Nanobody variants against a DNA-binding protein

The nanobody covers a mostly helical surface on its target, a DNA-binding protein. One part, near the target's N terminus, offers a hydrophobic patch edged by an arginine. The other, later in the chain, mixes aromatic and charged side chains. All structures and outcomes here are computed predictions, and none comes from an experiment.

Target sequence: MNNVKSYSPREQDYIRRVAGKVPADVMAAALGRTRNSLVNWANRHGISLRVPYGILKKHWPEYAEKMTKGGRNGAKER

Starting nanobody (VHH) sequence: EVQLVESGGGLVQPGGSLRLSCAASGFDLSIYFMSWVRQAPGKGLEWIGRISPMGDTAYNPSLKSLVTISRDNSKNTLYLQMNSLRAEDTATYYCARVYVLSIDTLNSISAMKYWGQGTTVTVSS

This is the structural model for those sequences.
Amino acid sequence: MNNVKSYSPREQDYIRRVAGKVPADVMAAALGRTRNSLVNWANRHGISLRVPYGILKKHWPEYAEKMTKGGRNGAKER
Amino acid sequence: EVQLVESGGGLVQPGGSLRLSCAASGFDLSIYFMSWVRQAPGKGLEWIGRISPMGDTAYNPSLKSLVTISRDNSKNTLYLQMNSLRAEDTATYYCARVYVLSIDTLNSISAMKYWGQGTTVTVSS
């Protein structure tokens, strides 16, 4: 039974080490997986990927800014 | 409080080797993407390679045979080993912490948010 997303022990160890400390986008990039795959795996294994805002602001300010700005960049029309 | 301090630069003869260090403080180096970048005198910035939080590396194809990136998590230090150095490898070498927006930007200079002061390598006979 294995499973499901085929996460290796090395990948699982990384996720457990950094969950709650590292934004999900960074974790997904490090794993070479989609964010959705990571979120689904974490949910199935009872692991929260939420990073509290205080940690984001202190250690990942670029991501904290993205959260407060809503992600829009002023792109032109077509 | 985030600091990156490069060291190990100096004068080396063509064909020589050198190992550069990047000591990180104020953050755990092992949980970020980290890159090495260089700038030759009068030239633009050139990406050398990166190491992922899981320890996987990727390199600029034109430099791949000459460089190796590694790290020592217990010392919170990143390394760049350079071999078979040539005059055109004369440059200031920087380490940088990468902001990840997407996999497509991991090698982009614009994604590198915190930089060290650089260490200068001069390859000259």
């Amino acid at each position: 039974m294995n499973n499901v997303k085929s996460y290796s022990p090395r990948e699982q160890d990384y996720i457990r080490r950094v969950a709650g400390k590292v934004p999900a986008d960074v974790m997904a990039a490090a794993l070479g997986r989609t964010r959705n795959s990571l979120v689904n795996w974490a949910n199935r294994h009872g692991i929260s990927l939420r990073v509290p805002y205080g940690i984001l602001k202190k250690h990942w300010p670029e991501y904290a800014e993205k959260m407060t700005k809503g992600g829009r960049n002023g792109a032109k029309e077509r | 409080e985030v600091q990156l301090v490069e060291s190990g630069g100096g004068l080396v003869q063509p064909g020589g080797s050198l190992r550069l260090s990047c000591a990180a403080s104020g953050f755990d180096l092992s949980i970020y993407f980290m890159s090495w970048v260089r700038q030759a005198p009068g030239k633009g910035l050139e990406w050398i390679g990166r190491i992922s939080p899981m320890g996987d590396t990727a390199y600029n194809p034109s430099l791949k045979s000459l460089v190796t990136i590694s790290r020592d998590n217990s010392k919170n230090t990143l390394y760049l080993q350079m071999n078979s150095l040539r005059a055109e490898d004369t440059a200031t070498y920087y380490c940088a912490r990468v902001y990840v927006l997407s996999i497509d930007t991991l090698n982009s200079i614009s994604a590198m948010k915190y930089w060290g002061q650089g260490t200068t390598v001069t390859v000259s006979s």

Residues are numbered sequentially along each chain, without an antibody numbering scheme. At the start, the binder's CDR2 lies against target R10, Y14 and A30, its CDR1 reaches from A30 to W60, and its CDR3 meets V26, E62 and Y63. Each step is made on, and compared with, the parent, meaning the best design so far.

Step 1 is P to I at position 53, in CDR2, and predicted affinity is lower. The proline rests against target Y14 and A30, whereas the isoleucine variant cannot be placed reliably. The compact ring may both fit this spot and hold the loop in shape.

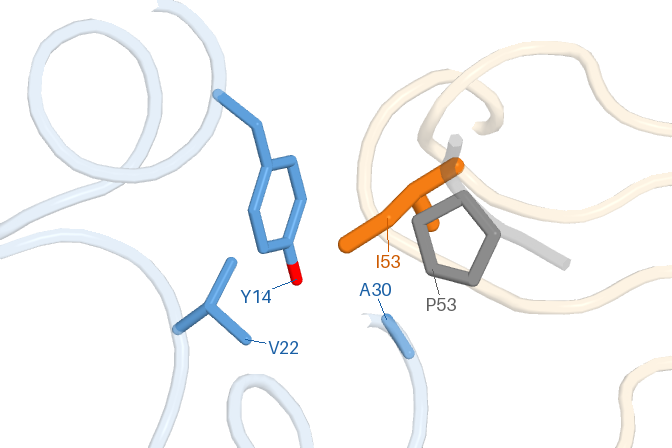
P to I at position 53 near target Y14, V22 and A30, with the old side chain gray, the new one orange and target residues blue. Dashes in these pictures mark polar contacts in a single prediction; the discussion ignores those that don't recur across predictions.

Step 2 combines D to G at position 56, in CDR2, with Y to L at position 99, in CDR3. The pair is predicted to be damaging. In the parent, D56 forms a salt bridge with target R10, and Y99 lies against target E62 and Y63. The variant has no dependable pose, and either substitution could be responsible.

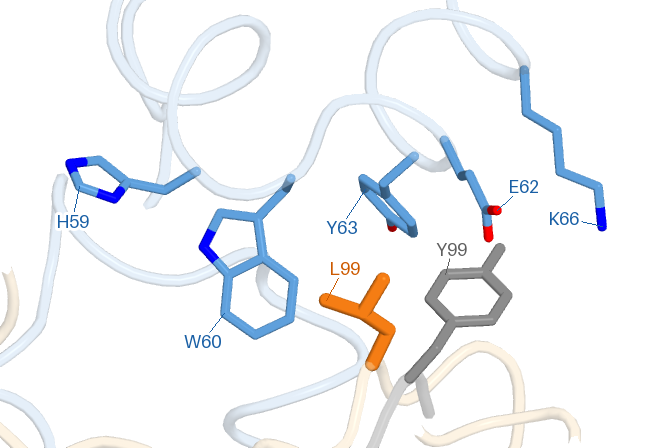
Y to L at position 99, with target E62, Y63 and K66.

Step 3, Y to S at position 99, is predicted to be tolerated. Serine gives up the contact with target Y63 but hydrogen bonds to E62, while binder L101 settles against Y63. The exchanges appear to balance, and the parent is kept.

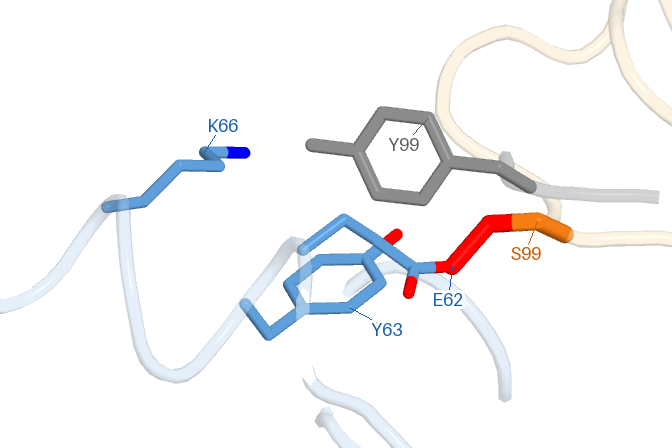
Y to S at position 99, beside target E62, Y63 and K66.

Step 4, Y to R at position 32 in CDR1, leaves predicted affinity about the same. Like tyrosine, arginine hydrogen bonds to the backbone of target H59 and leans on W60, which suggests that a long side chain with a donor can replace the ring. The parent keeps Y32.

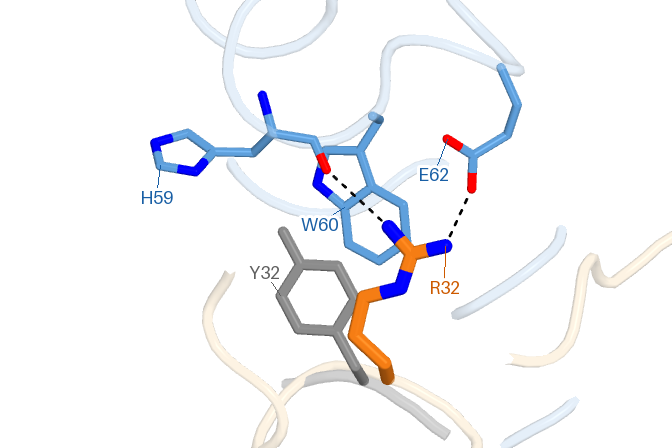
Y to R at position 32, with target H59, W60 and E62.

Step 5 makes two CDR3 substitutions, L to D at position 101 and A to S at position 111. The variant is more likely to bind, by the model. L101 only grazes target Y63, whereas D101 forms a salt bridge with target K66. Neither residue at position 111 makes lasting contact. The charge pair is a plausible explanation, though the substitutions are not tested separately. Both pass into the new parent.

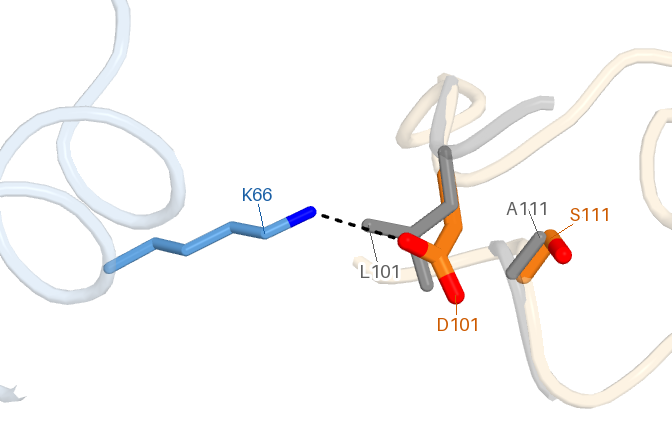
L to D at position 101 and A to S at position 111, with target K66.

In step 6, M to F at position 54 in CDR2, predicted affinity is much lower. Methionine nestles among target R10, E11, Y14, A30 and L31, and its backbone hydrogen bonds to R10. With phenylalanine, no convincing complex emerges. A rigid ring probably cannot follow the space that the flexible chain fills.

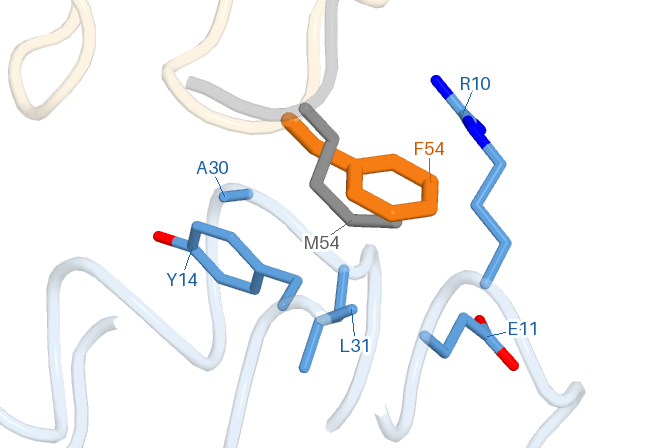
M to F at position 54, among target R10, E11, Y14, A30 and L31.

Step 7 pairs D to S at position 56 with Y to F at position 114, in CDR3, and is predicted to be damaging. Serine loses the salt bridge to target R10. F114 sits more closely on target P61 and E62 than the tyrosine does, and binder K113 picks up contact with E62. The added packing seems not to make up for the lost charge pair.

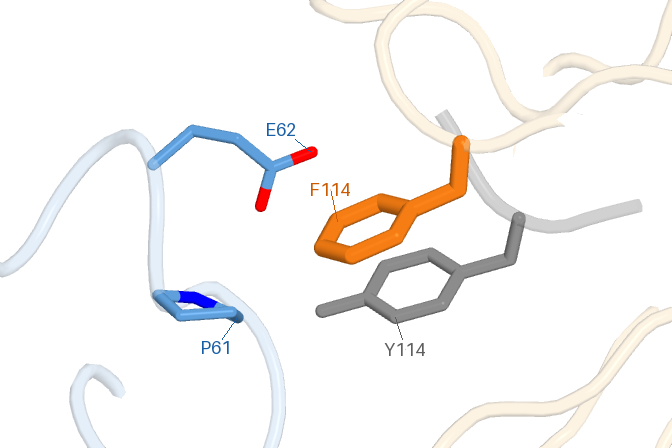
Y to F at position 114, beside target P61 and E62.

Step 8, S to D at position 30 in CDR1, is predicted to be advantageous. Neither side chain holds a contact with the target, so direct interactions do not explain the gain. Elsewhere, hydrogen bonds appear from binder Y99 to target K66 and from binder Y114 to target E62, perhaps through a small shift in pose. D30 joins the parent.

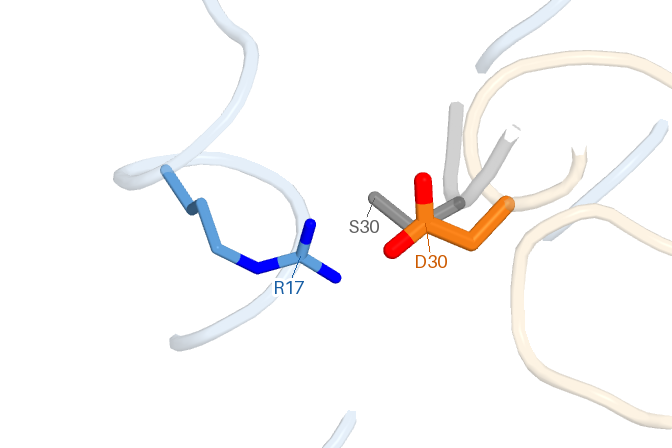
S to D at position 30, with target R17.

Step 9, Y to I at position 32, makes the design much less likely to bind, by the model. Isoleucine still touches target W60, but its side chain has no donor for the H59 backbone. The bond from binder Y114 to target E62 also disappears. Hydrophobic contact alone seems insufficient at position 32.

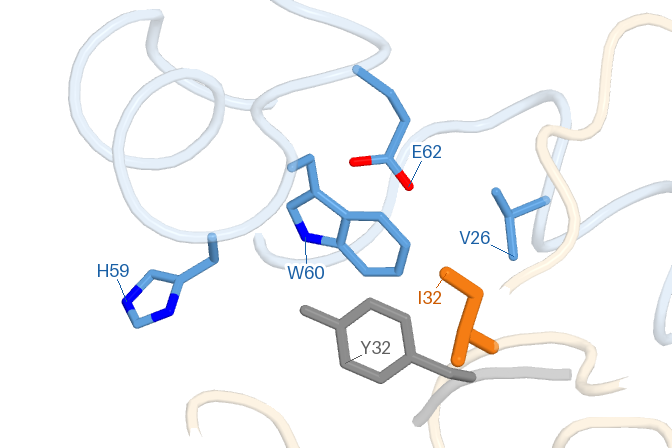
Y to I at position 32, with target V26, H59, W60 and E62.

Step 10 is I to L at position 31, in CDR1, and predicted affinity is higher. In the parent, isoleucine only brushes target V26 and W60. Leucine, which branches farther from the backbone, rests against target V22. The gain comes even though binder Y99 and D101 lose their bonds to target K66, suggesting that this hydrophobic fit is worth more. The variant becomes the parent.

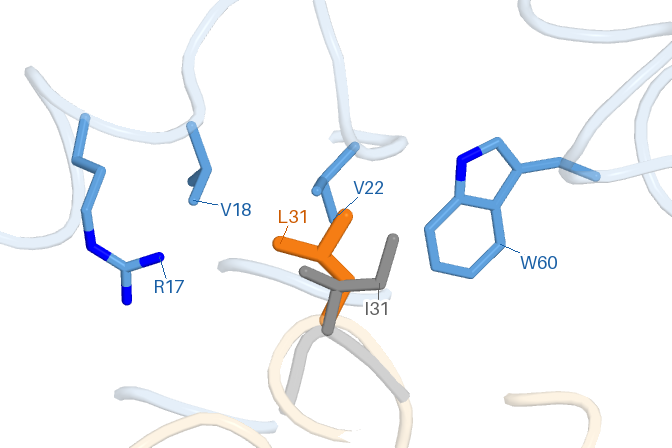
I to L at position 31, with target R17, V18, V22 and W60.

Step 11, Y to E at position 99, is predicted to be damaging. Glutamate loses the contact with target Y63 and brings a negative charge close to target E62. Repulsion is the likely cost, and the return of the salt bridge between binder D101 and target K66 does not offset it.

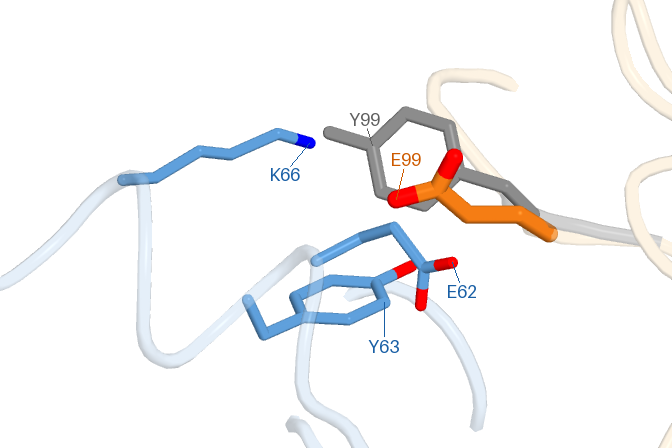
Y to E at position 99, near target E62, Y63 and K66.

Step 12 combines Y to H at position 32 with M to W at position 54, and predicted affinity is far lower. Histidine stays on target W60 but misses the H59 backbone. Tryptophan lacks methionine's contacts with target Y14 and A30, and binder P53 and D56 come away from target Y14 and R10, as if its bulk displaced CDR2. A new salt bridge from binder R97 to target E62 does not rescue the pair, and both substitutions may contribute to the loss.

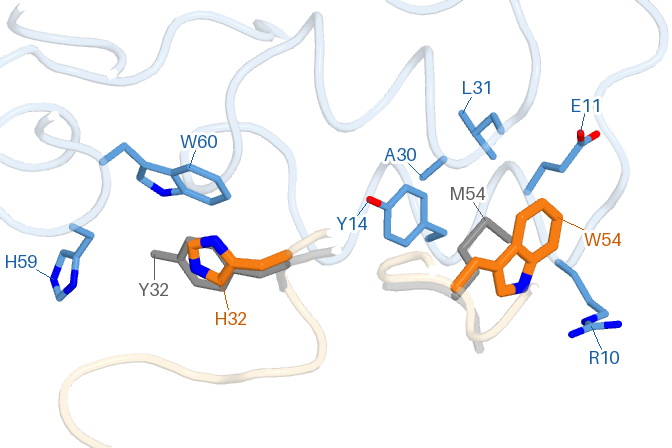
M to W at position 54 and Y to H at position 32, with target R10, Y14, A30, H59 and W60.

Step 13 makes D to N at position 56 and Y to F at position 114. By the model, this variant is much less likely to bind. Neutral asparagine only skims target R10 and A30, and phenylalanine lacks the hydroxyl that now bonds to target E62. Losing two polar links may explain why the drop exceeds that of step 7, whose parent lacks the Y114 bond.

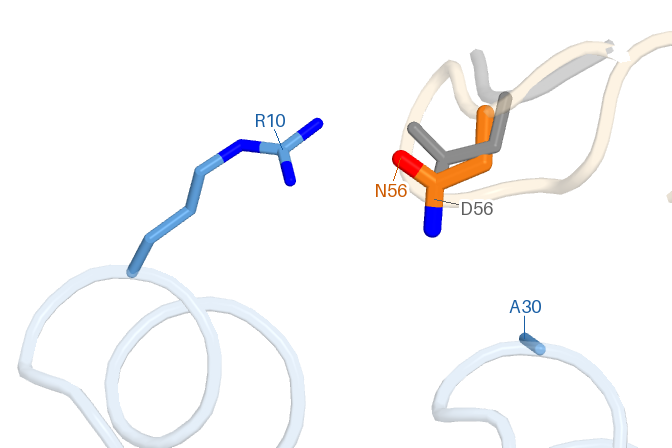
D to N at position 56, beside target R10 and A30.

In step 14, Y to V at position 32 comes with Y to R at position 114, and predicted affinity is lower. Valine keeps contact with target W60 without bonding to H59, while arginine trades the bond to target E62 for a glancing touch on P61. New hydrogen bonds, from the binder's D30 backbone to target R17 and from binder R97 to the H59 backbone, apparently fall short of compensating.

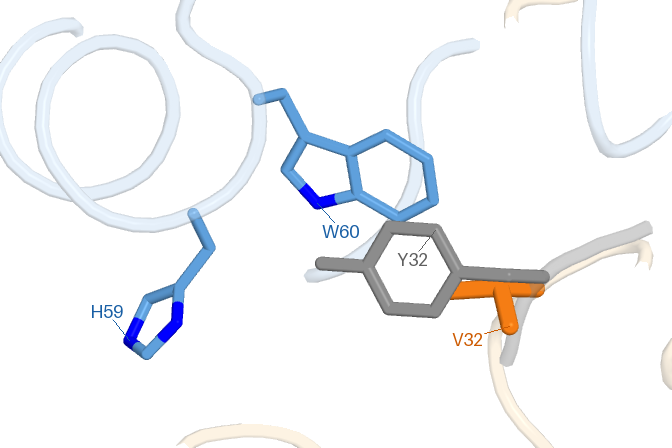
Y to V at position 32, with target H59 and W60.

Step 15, Y to W at position 32, is predicted to be severely damaging. The larger ring touches both target W60 and Y63, and binder D101 regains target K66, but the hydrogen bond to target H59 is gone. Together with steps 4 and 9, this suggests that the bond matters more than added surface.

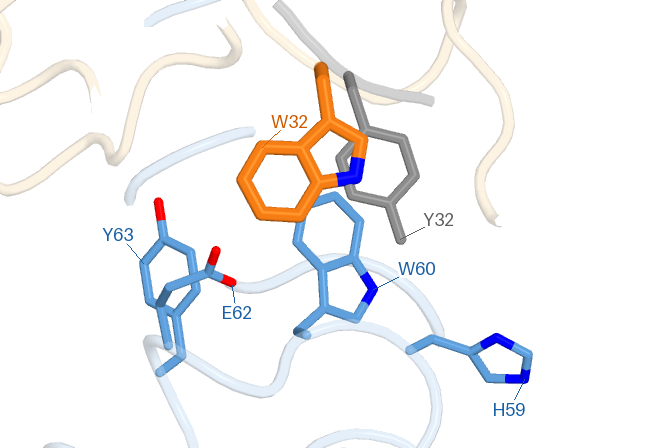
Y to W at position 32, with target H59, W60, E62 and Y63.

Step 16 makes Y to H at both positions 32 and 99, and the design is less likely to bind, by the model. H99 preserves the contacts with target E62 and Y63. H32 remains on target W60 but seems too short to bond to the H59 backbone. That is the visible loss, although a cost at position 99 cannot be excluded.

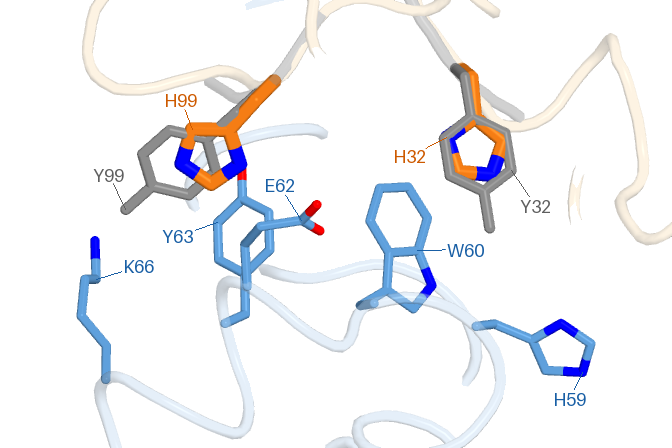
Y to H at positions 99 and 32, with target H59, W60, E62 and Y63.

Step 17 joins P to F at position 53 with V to I at position 100, in CDR3, and predicted affinity is much lower. In the parent, P53 fits against target Y14 and A30, while V100 touches target V26 and bonds through its backbone to target Y63. The variant finds no reliable placement. Both new side chains are larger, so crowding at either site is plausible.

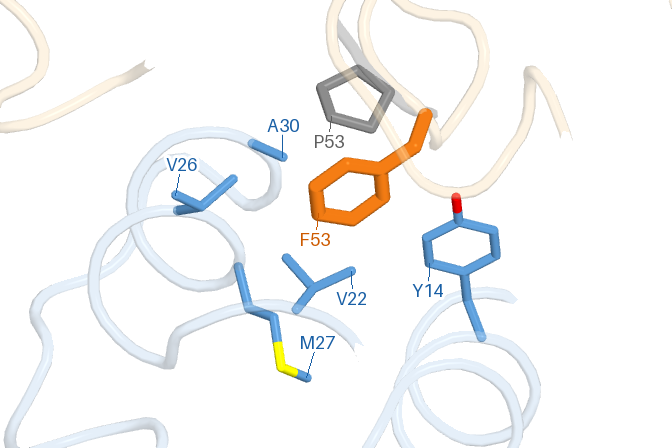
P to F at position 53, with target Y14, V22, V26, M27 and A30.

The best design overall is that of step 10, with a predicted affinity far higher than the start and a confidently modelled interface. It carries S to D at position 30, I to L at position 31, L to D at position 101 and A to S at position 111.

Its sequence: EVQLVESGGGLVQPGGSLRLSCAASGFDLDLYFMSWVRQAPGKGLEWIGRISPMGDTAYNPSLKSLVTISRDNSKNTLYLQMNSLRAEDTATYYCARVYVDSIDTLNSISSMKYWGQGTTVTVSS

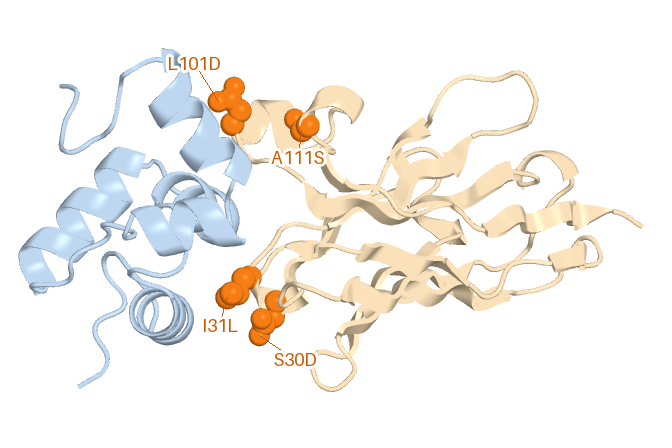
The whole final complex, with the target pale blue, the binder pale orange and side chains that differ from the start as orange spheres.

On this target's hydrophobic patch, the predictions favor closely fitting binder side chains: leucine at 31 against V22, proline at 53 against Y14 and A30, and flexible methionine at 54. Binder F33, never varied, and V100 cover target V26. Position 32 appears to need a side chain that lies on target W60 and also donates a hydrogen bond to the H59 backbone, as tyrosine and arginine do.

Around these, the predictions favor aspartate at 56 facing target R10 and tyrosine at 114 facing target E62, though that evidence comes from paired substitutions. Position 99 accepts tyrosine or serine. Binder D30 and the pair D101 and S111 are also favored, although none holds a steady contact in the final complex. The changes to avoid are bulkier residues at 53, aromatic rings at 54, a negative charge at 99 beside target E62, and any side chain at 32 that gives up the backbone hydrogen bond.